Designing a minibinder against an Armatimonas DUF4240 domain-containing protein

The site on this DUF4240 domain-containing protein from Armatimonas sp. is chemically mixed and mostly helical. Target L15, A16 and Y31 offer nonpolar surface, but they lie among threonines, a glutamine and lysines, one of them on a loop. A binder has to cover the carbon without stranding polar groups that would otherwise face water.

Target sequence: MTREEFWQHIETTRLAAKNDPDAQCKQLKKYLKTLPDDELISFHTHFDALYAPTYRNDLWGAAYIINGGCSDDCFDYFRAWLIGRGQAAYEAALVSPDSLADVAEEEDCEQEELLSIAIGVWLKRHKKDWSDLEKDSPFPSTPNSDPGPAEWEEDDEESLTRLYPRLYEKFW

Starting design, an 83-residue minibinder: SSEELQDYIQAQLELLEKFVKAGSAEAIADVKADFEELLKEVSDDEPEQKAKIRELISLVEQMLSDPDNREEIMEKFKEVVAQ

Here is the predicted structure of the unmutated complex.
């Protein structure tokens, strides 16, 4: 599977789900069940490669505003949600996290299932569980890196409105 | 909107083509159910769109009842979407 094919699958399932993150995962799972093992591994490999660069404090500030607070787990699920919105939204947010005002319509922009959706299909197919992956996994998992400086502060209107003017106006 | 409806139908076509290629009767039946829900959402003031969606539903039903000809029926489905 190419990177372009990965993004096409995200876009097709997003449109078929009318932008609903849970319905998108339902559609995507149906498709992934039809793929051979090497394509399941390839899907997750693209996801992991796109997911790793999103561990950034400037994206965390956007998530904080959209979700009304954002724990470590909330941010993990938000980063998956970002990929689920498609290539255009993903690339725009990496340049300017405030651009998410164009695609975030409601609170709880989180998509936990997408984190492991191809892995889940593979585990079920092979009658295995997560403990079978702990020692030997065909699926890459890139550790979080340094998220950069946090230039925003919780409950600080000045920093939040300065860094995220469109998101702050839309959600706060 | 008409653009959102066209995007949705095109997305469902793309999924249906994958499910036909995979031979997944269950996934094909799910696409039929999605179009049946879509038909309920289209206004009675848009009879041409309703007729198009009914024709698409009929073609998916034919795919389910005639599995040996699914690819031929898929080409007819694409033609109706393109109208």
């Amino acid at each position: 599977m190419t990177r372009e094919e990965f993004w096409q699958h995200i876009e097709t399932t997003r449109l078929a789900a009318k932008n609903d993150p849970d319905a998108q995962c339902k559609q995507l799972k149906k498709y992934l069940k039809t793929l051979p093992d090497d394509e399941l591994i390839s899907f997750h490999t693209h996801f992991d490669a796109l997911y790793a660069p999103t561990y950034r404090n400037d994206l965390w500030g956007a998530a904080y505003i959209i979700n009304g607070g954002c724990s470590d787990d909330c941010f993990d699920y938000f980063r998956a949600w970002l990929i689920g919105r498609g290539q255009a939204a993903y690339e725009a947010a990496l340049v300017s996290p405030d651009s998410l005002a164009d695609v975030a319509e409601e609170e709880d922009c989180e998509q936990e299932e997408l984190l492991s959706i191809a892995i889940g299909v593979w585990l079920k197919r092979h009658k295995k569980d997560w403990s079978d992956l702990e020692k030997d996994s065909p699926f890459p998992s890139t550790p979080n890196s340094d998220p950069g400086p946090a230039e925003w502060e919780e409950d600080d209107e000045e920093s939040l409105t300065r860094l995220y003017p469109r998101l702050y106006e839309k959600f706060w | 909107s008409s653009e959102e409806l066209q995007d949705y139908i095109q997305a469902q076509l793309e999924l249906l083509e994958k499910f036909v290629k995979a031979g997944s009767a269950e996934a094909i039946a799910d696409v039929k159910a999605d179009f049946e829900e879509l038909l309920k959402e289209v206004s009675d003031d848009e009879p041409e769109q309703k007729a198009k969606i009914r024709e698409l539903i009929s073609l998916v039903e034919q795919m389910l009842s005639d599995p040996d000809n699914r690819e031929e029926i898929m080409e007819k489905f694409k033609e109706v979407v393109a109208q």

Binder helix 1 supplies most of the initial packing, while acidic residues on helix 2 meet target K18, Q27 and K30. All structures and binding effects here are computed, not measured, and may be mistaken. Each step edits the binder and is compared with the template, the best design so far.

Step 1. L15N/A22Y changes helix 1, where binder L15 rests against target T12 and A22 against target T34. The variant ranks far lower, and the template stands. It has no reliable bound structure. Asparagine may remove useful nonpolar surface, or tyrosine may crowd T34, but the two effects cannot be separated.

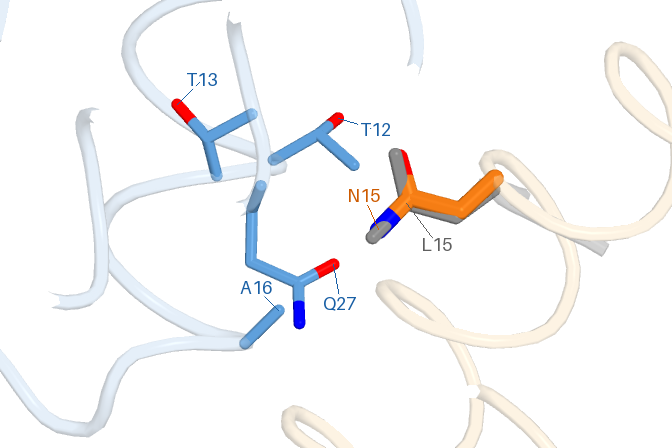
L15N near target T12, T13, A16 and Q27, with the old side chain gray, the new one orange and target residues blue. In every panel, a dashed line is a polar contact in that particular model; the text counts only contacts that most of the models share.

Step 2. V31T replaces a helix 2 valine that has no lasting contact with the target. The predicted effect is positive, and this becomes the template. The threonine makes no lasting contact either, but binder Q12 now meets target A16 and binder L15 reaches target Q27. The benefit may be indirect, through a small shift in how the helices sit.

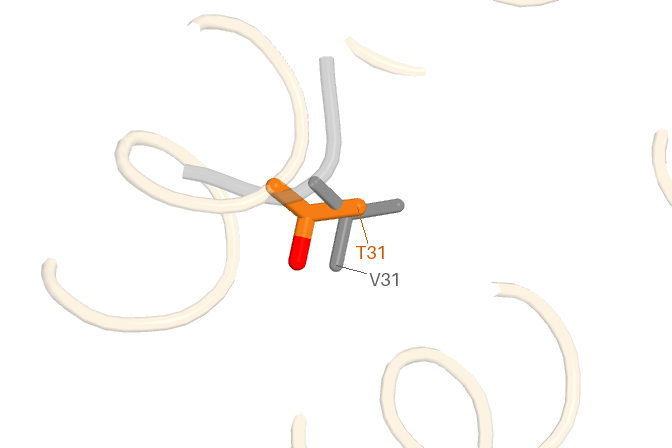
V31T, with no target residue close enough to draw.

Step 3. E14P alters the helix 1 glutamate that hydrogen-bonds to target T12. The edit is predicted to be severely damaging and is dropped. The binder can no longer be placed with confidence. Proline lacks a backbone amide hydrogen, so it probably distorts the helix that carries most of the interface.

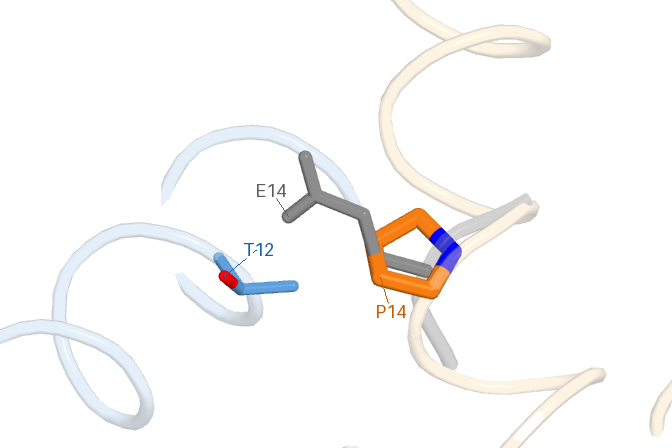
E14P beside target T12.

Step 4. Q12L swaps the helix 1 glutamine lying against target A16 for leucine. This variant is expected to be a much weaker binder, so the glutamine stays. Leucine only grazes A16. Although more hydrophobic, its branched end may fit this spot less well than glutamine's slender chain and amide.

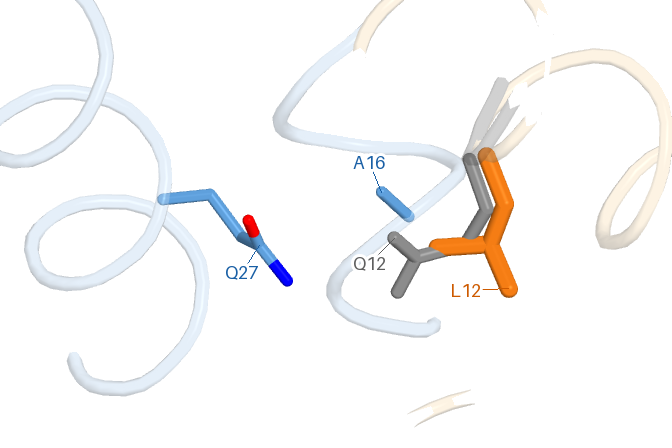
Q12L with target A16 and Q27.

Step 5. E14R/L15V changes neighbors on helix 1: binder E14 hydrogen-bonds to target T12, and binder L15 contacts target T12 and Q27. The predicted effect is strongly negative, and neither edit is kept. No dependable binding arrangement emerges. Valine is shorter than leucine and less suited to a helix, while arginine reverses a charge near a lysine-bearing site. Either could be responsible.

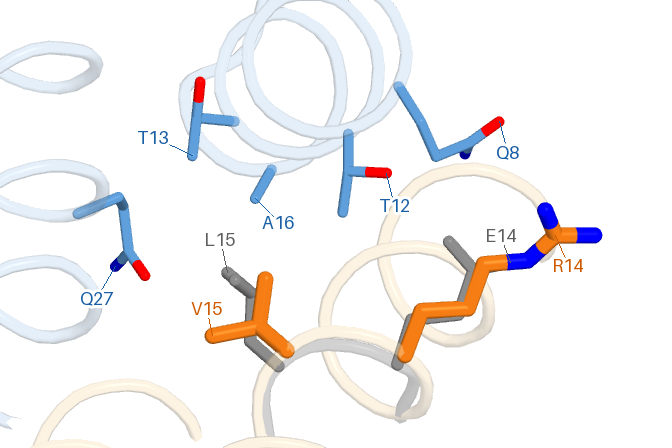
E14R/L15V with target Q8, T12, T13, A16 and Q27.

Step 6. F19Q replaces the helix 1 phenylalanine that lies against target K30 and Y31. The design ranks much lower, leaving the template unchanged. Its position on the target becomes uncertain. The ring probably gives the lysine's carbon chain and the tyrosine a broad nonpolar face that glutamine cannot supply.

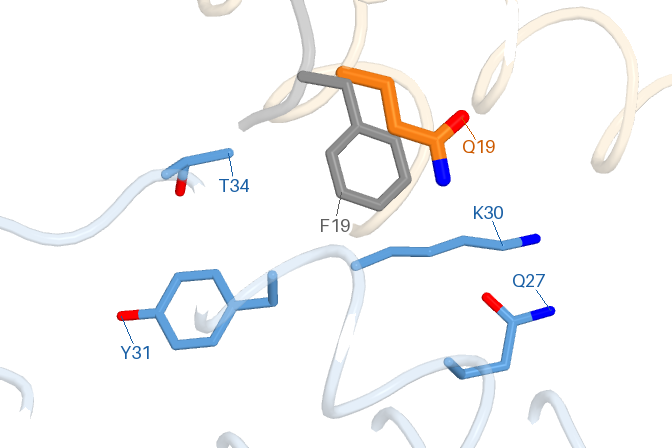
F19Q with target Q27, K30, Y31 and T34.

Step 7. Y8H exchanges the helix 1 tyrosine that covers target A16 and K18. The variant is expected to be a weaker binder and is set aside. Histidine keeps both contacts and adds hydrogen bonds to the backbone of target L15 and A16. These apparently do not make up for a smaller, more polar ring, perhaps because the bonding groups must first shed water.

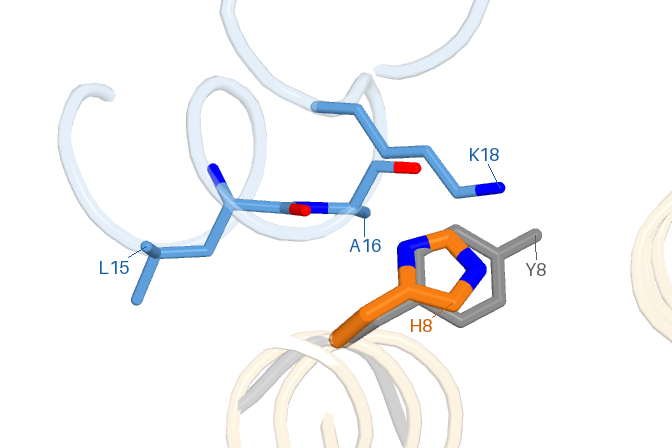
Y8H with target L15, A16 and K18.

Step 8. L15H changes only the binder leucine that touches target T12 and Q27. It is predicted to be highly damaging, and leucine remains. The model finds no convincing placement for the binder. A flat, polar ring likely substitutes poorly for an aliphatic chain here, which fits the earlier losses in variants carrying asparagine or valine.

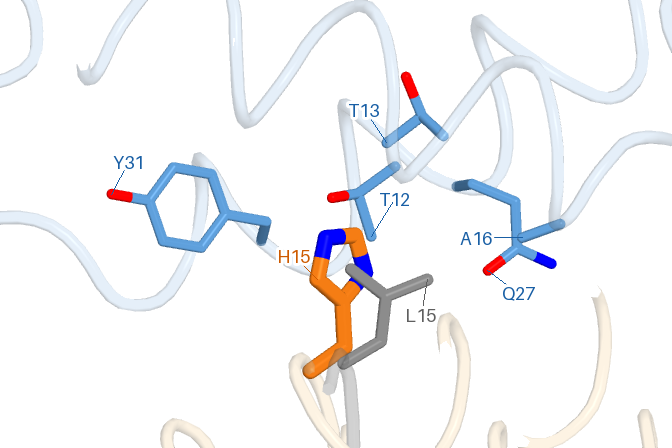
L15H with target T12, T13, A16, Q27 and Y31.

Step 9. Q12R puts arginine in place of the binder glutamine next to target A16. The result ranks far below the template and is discarded. Arginine still touches A16 and hydrogen-bonds to target Q27, but Q27 loses its packing with binder L15 and its hydrogen bond to binder D34. The long side chain seems to gain its bond at the expense of better interactions.

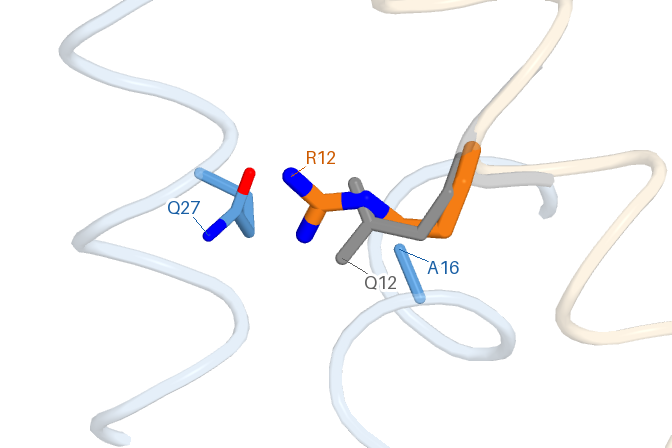
Q12R with target A16 and Q27.

Step 10. S2D changes a serine at the start of helix 1 that makes no persistent target contact. The edit is predicted to be tolerated, ranking about level, and is not adopted. Aspartate also stays clear of the target, which probably explains why the added charge matters little.

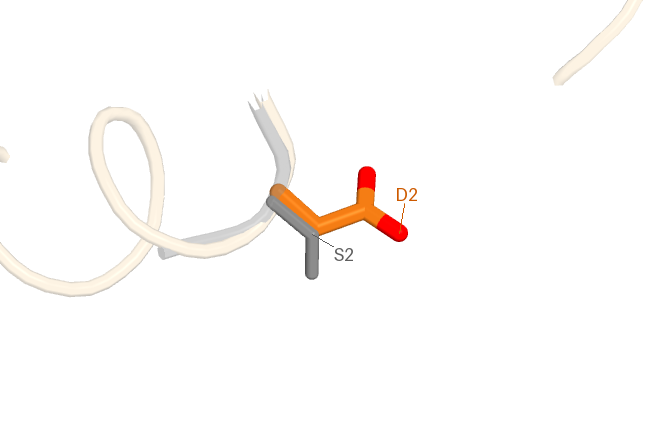
S2D, with no target residue near enough to show.

Step 11. A11N/D34E involves both helices. Binder A11 nestles against target T12, L15 and A16, while binder D34 hydrogen-bonds to target Q27 and forms a salt bridge with target K30. The pair is expected to make a far weaker binder and is not kept. No trustworthy complex is obtained. Asparagine may be too large and polar for the alanine's niche, or glutamate's extra length may misplace the carboxylate. Neither is tested alone.

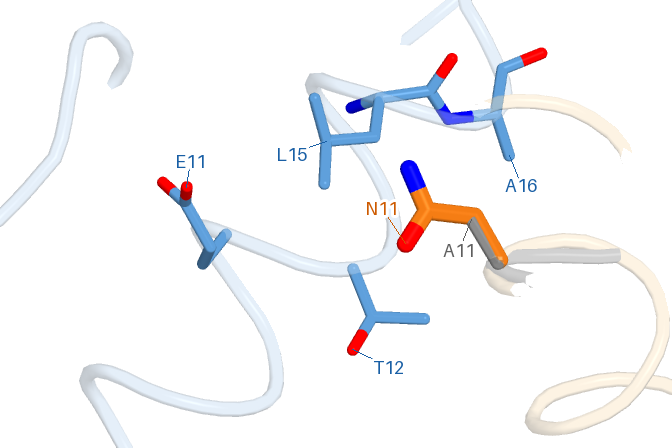
A11N with target E11, T12, L15 and A16, the variant laid onto the earlier design's pose.

Step 12. A25T replaces an alanine at the start of helix 2 with no regular target contact. The predicted effect is essentially neutral, so the template stays. Threonine does not engage the target either, and its extra bulk is presumably easy to accommodate.

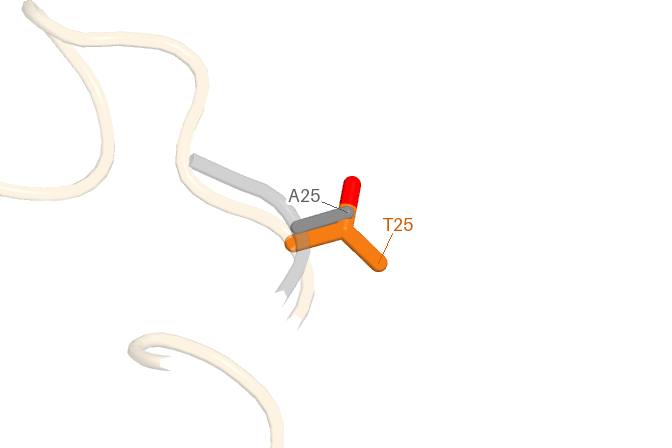
A25T, with no target residue within drawing range.

Step 13. D30N converts the helix 2 aspartate that lies against target K30 to its amide. The variant ranks much lower, and aspartate is retained. Asparagine still touches K30, so the likely loss is electrostatic: the shape is similar, but the negative charge beside the lysine is gone.

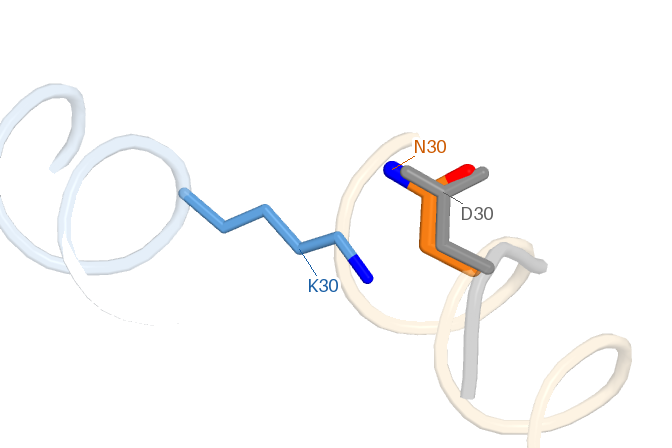
D30N beside target K30.

Step 14. Q12V places valine at the binder position where glutamine meets target A16. The predicted effect is sharply negative, and the edit is dropped. Like leucine, valine makes only marginal contact with A16. Together with the arginine result, this suggests a need for glutamine's particular reach and shape.

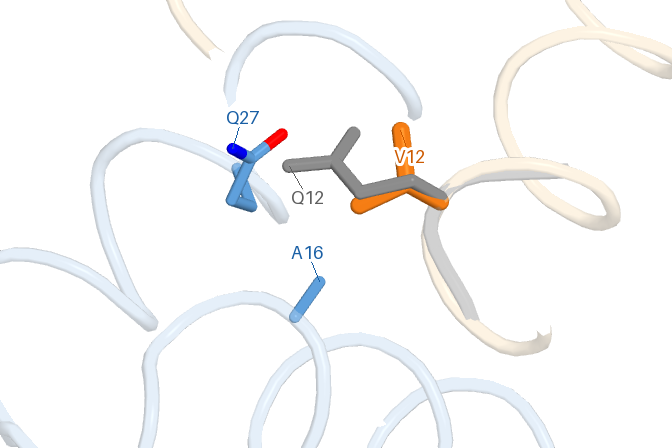
Q12V with target A16 and Q27.

Step 15. Y8L gives an aliphatic side chain to the binder position whose tyrosine spans target A16 and K18. It is predicted to be very damaging, and tyrosine stays. Leucine holds on to K18 but loses A16. Histidine keeps both and costs less, so a ring wide enough to cover the two seems to matter.

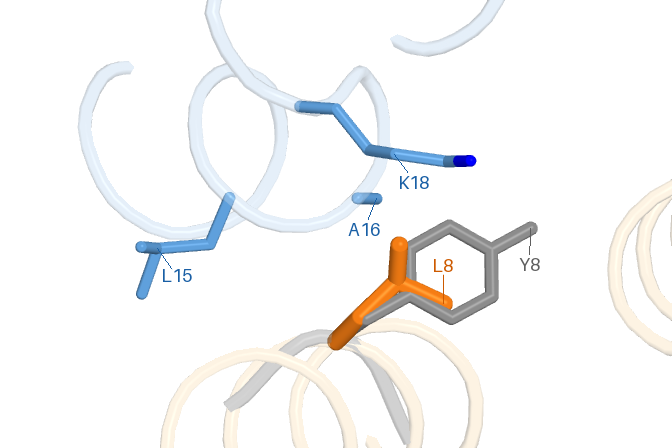
Y8L with target L15, A16 and K18.

Step 16. S24D changes a serine in the loop before helix 2 that has no stable target contact. The edit is predicted to be advantageous and joins the template. Aspartate makes no stable contact either, while packing is lost between binder F19 and target Y31 and between binder D30 and target K30. The contacts do not explain the gain. Long-range attraction to the target's lysines is one possibility.

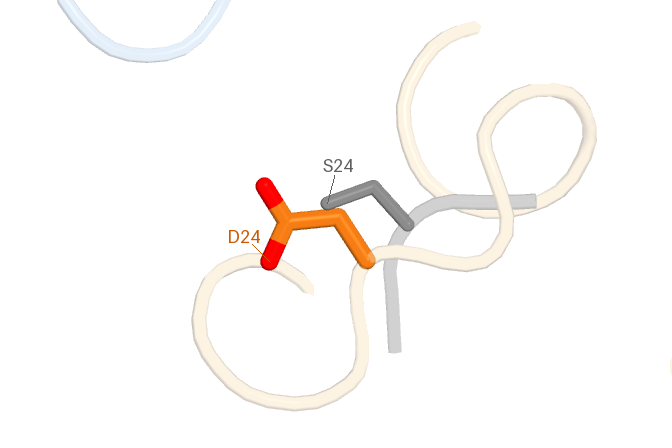
S24D, with no target residue close enough to appear.

Step 17. E14I/K18A alters helix 1, where binder E14 hydrogen-bonds to target T12 and binder K18 leans on target Y31. The variant is expected to be a stronger binder and becomes the template. Isoleucine packs against T12 in place of the hydrogen bond, and alanine still touches Y31. Removing charged groups from the contact may make it cheaper to bury, though neither edit can be credited alone. The result also suggests that proline's cost comes from the backbone more than from the lost bond.

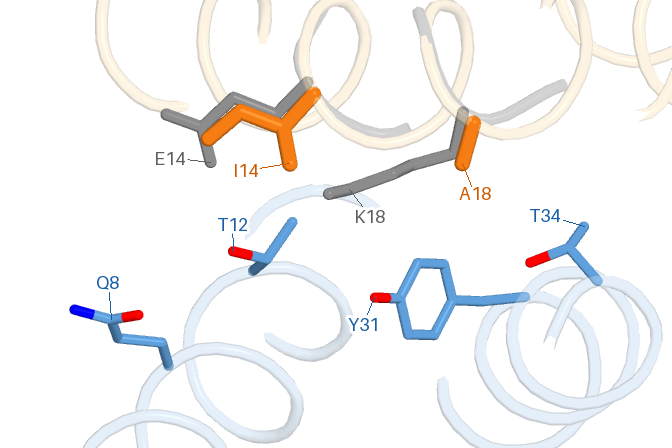
E14I/K18A with target Q8, T12, Y31 and T34.

The best design overall is E14I/K18A/S24D/V31T, which ranks far higher than the start and has a confidently predicted interface.

Final sequence: SSEELQDYIQAQLILLEAFVKAGDAEAIADTKADFEELLKEVSDDEPEQKAKIRELISLVEQMLSDPDNREEIMEKFKEVVAQ

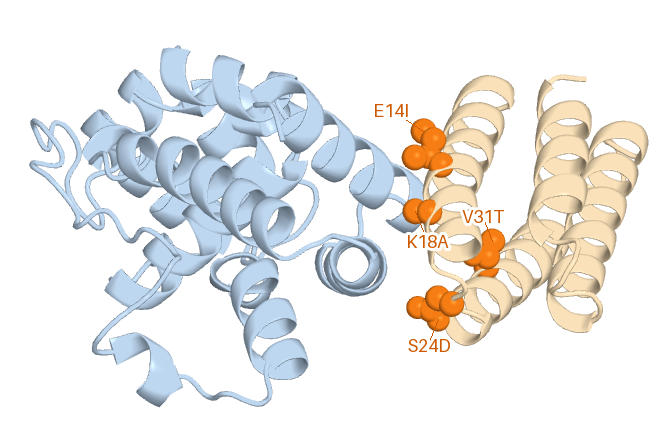
The final complex, with the target pale blue, the binder pale orange and side chains that differ from the start as orange spheres.

For this target, the predictions favor an unbroken helix with a closely fitted, mostly nonpolar face. On the binder, that means tyrosine at 8 over target A16 and K18, glutamine at 12 beside target A16, leucine at 15 against target T12, Q27 and Y31, and phenylalanine at 19 on target K30. Isoleucine at 14 and alanine at 18 are favored as a pair. Small residues at 11 and 22 appear suitable, although the evidence comes only from paired edits.

Alongside this face, the favored design sets acidic groups against the target's polar residues: binder D30 with target K30, D34 with target Q27, and E41 with target K18, the last pairing untested. Away from direct contact, D24 and T31 are predicted to help, while the edits at 2 and 25 make little difference. The predictions argue against proline within helix 1, polar replacements at 15 or 19, neutralizing D30, and trading well-fitted packing for an extra hydrogen bond.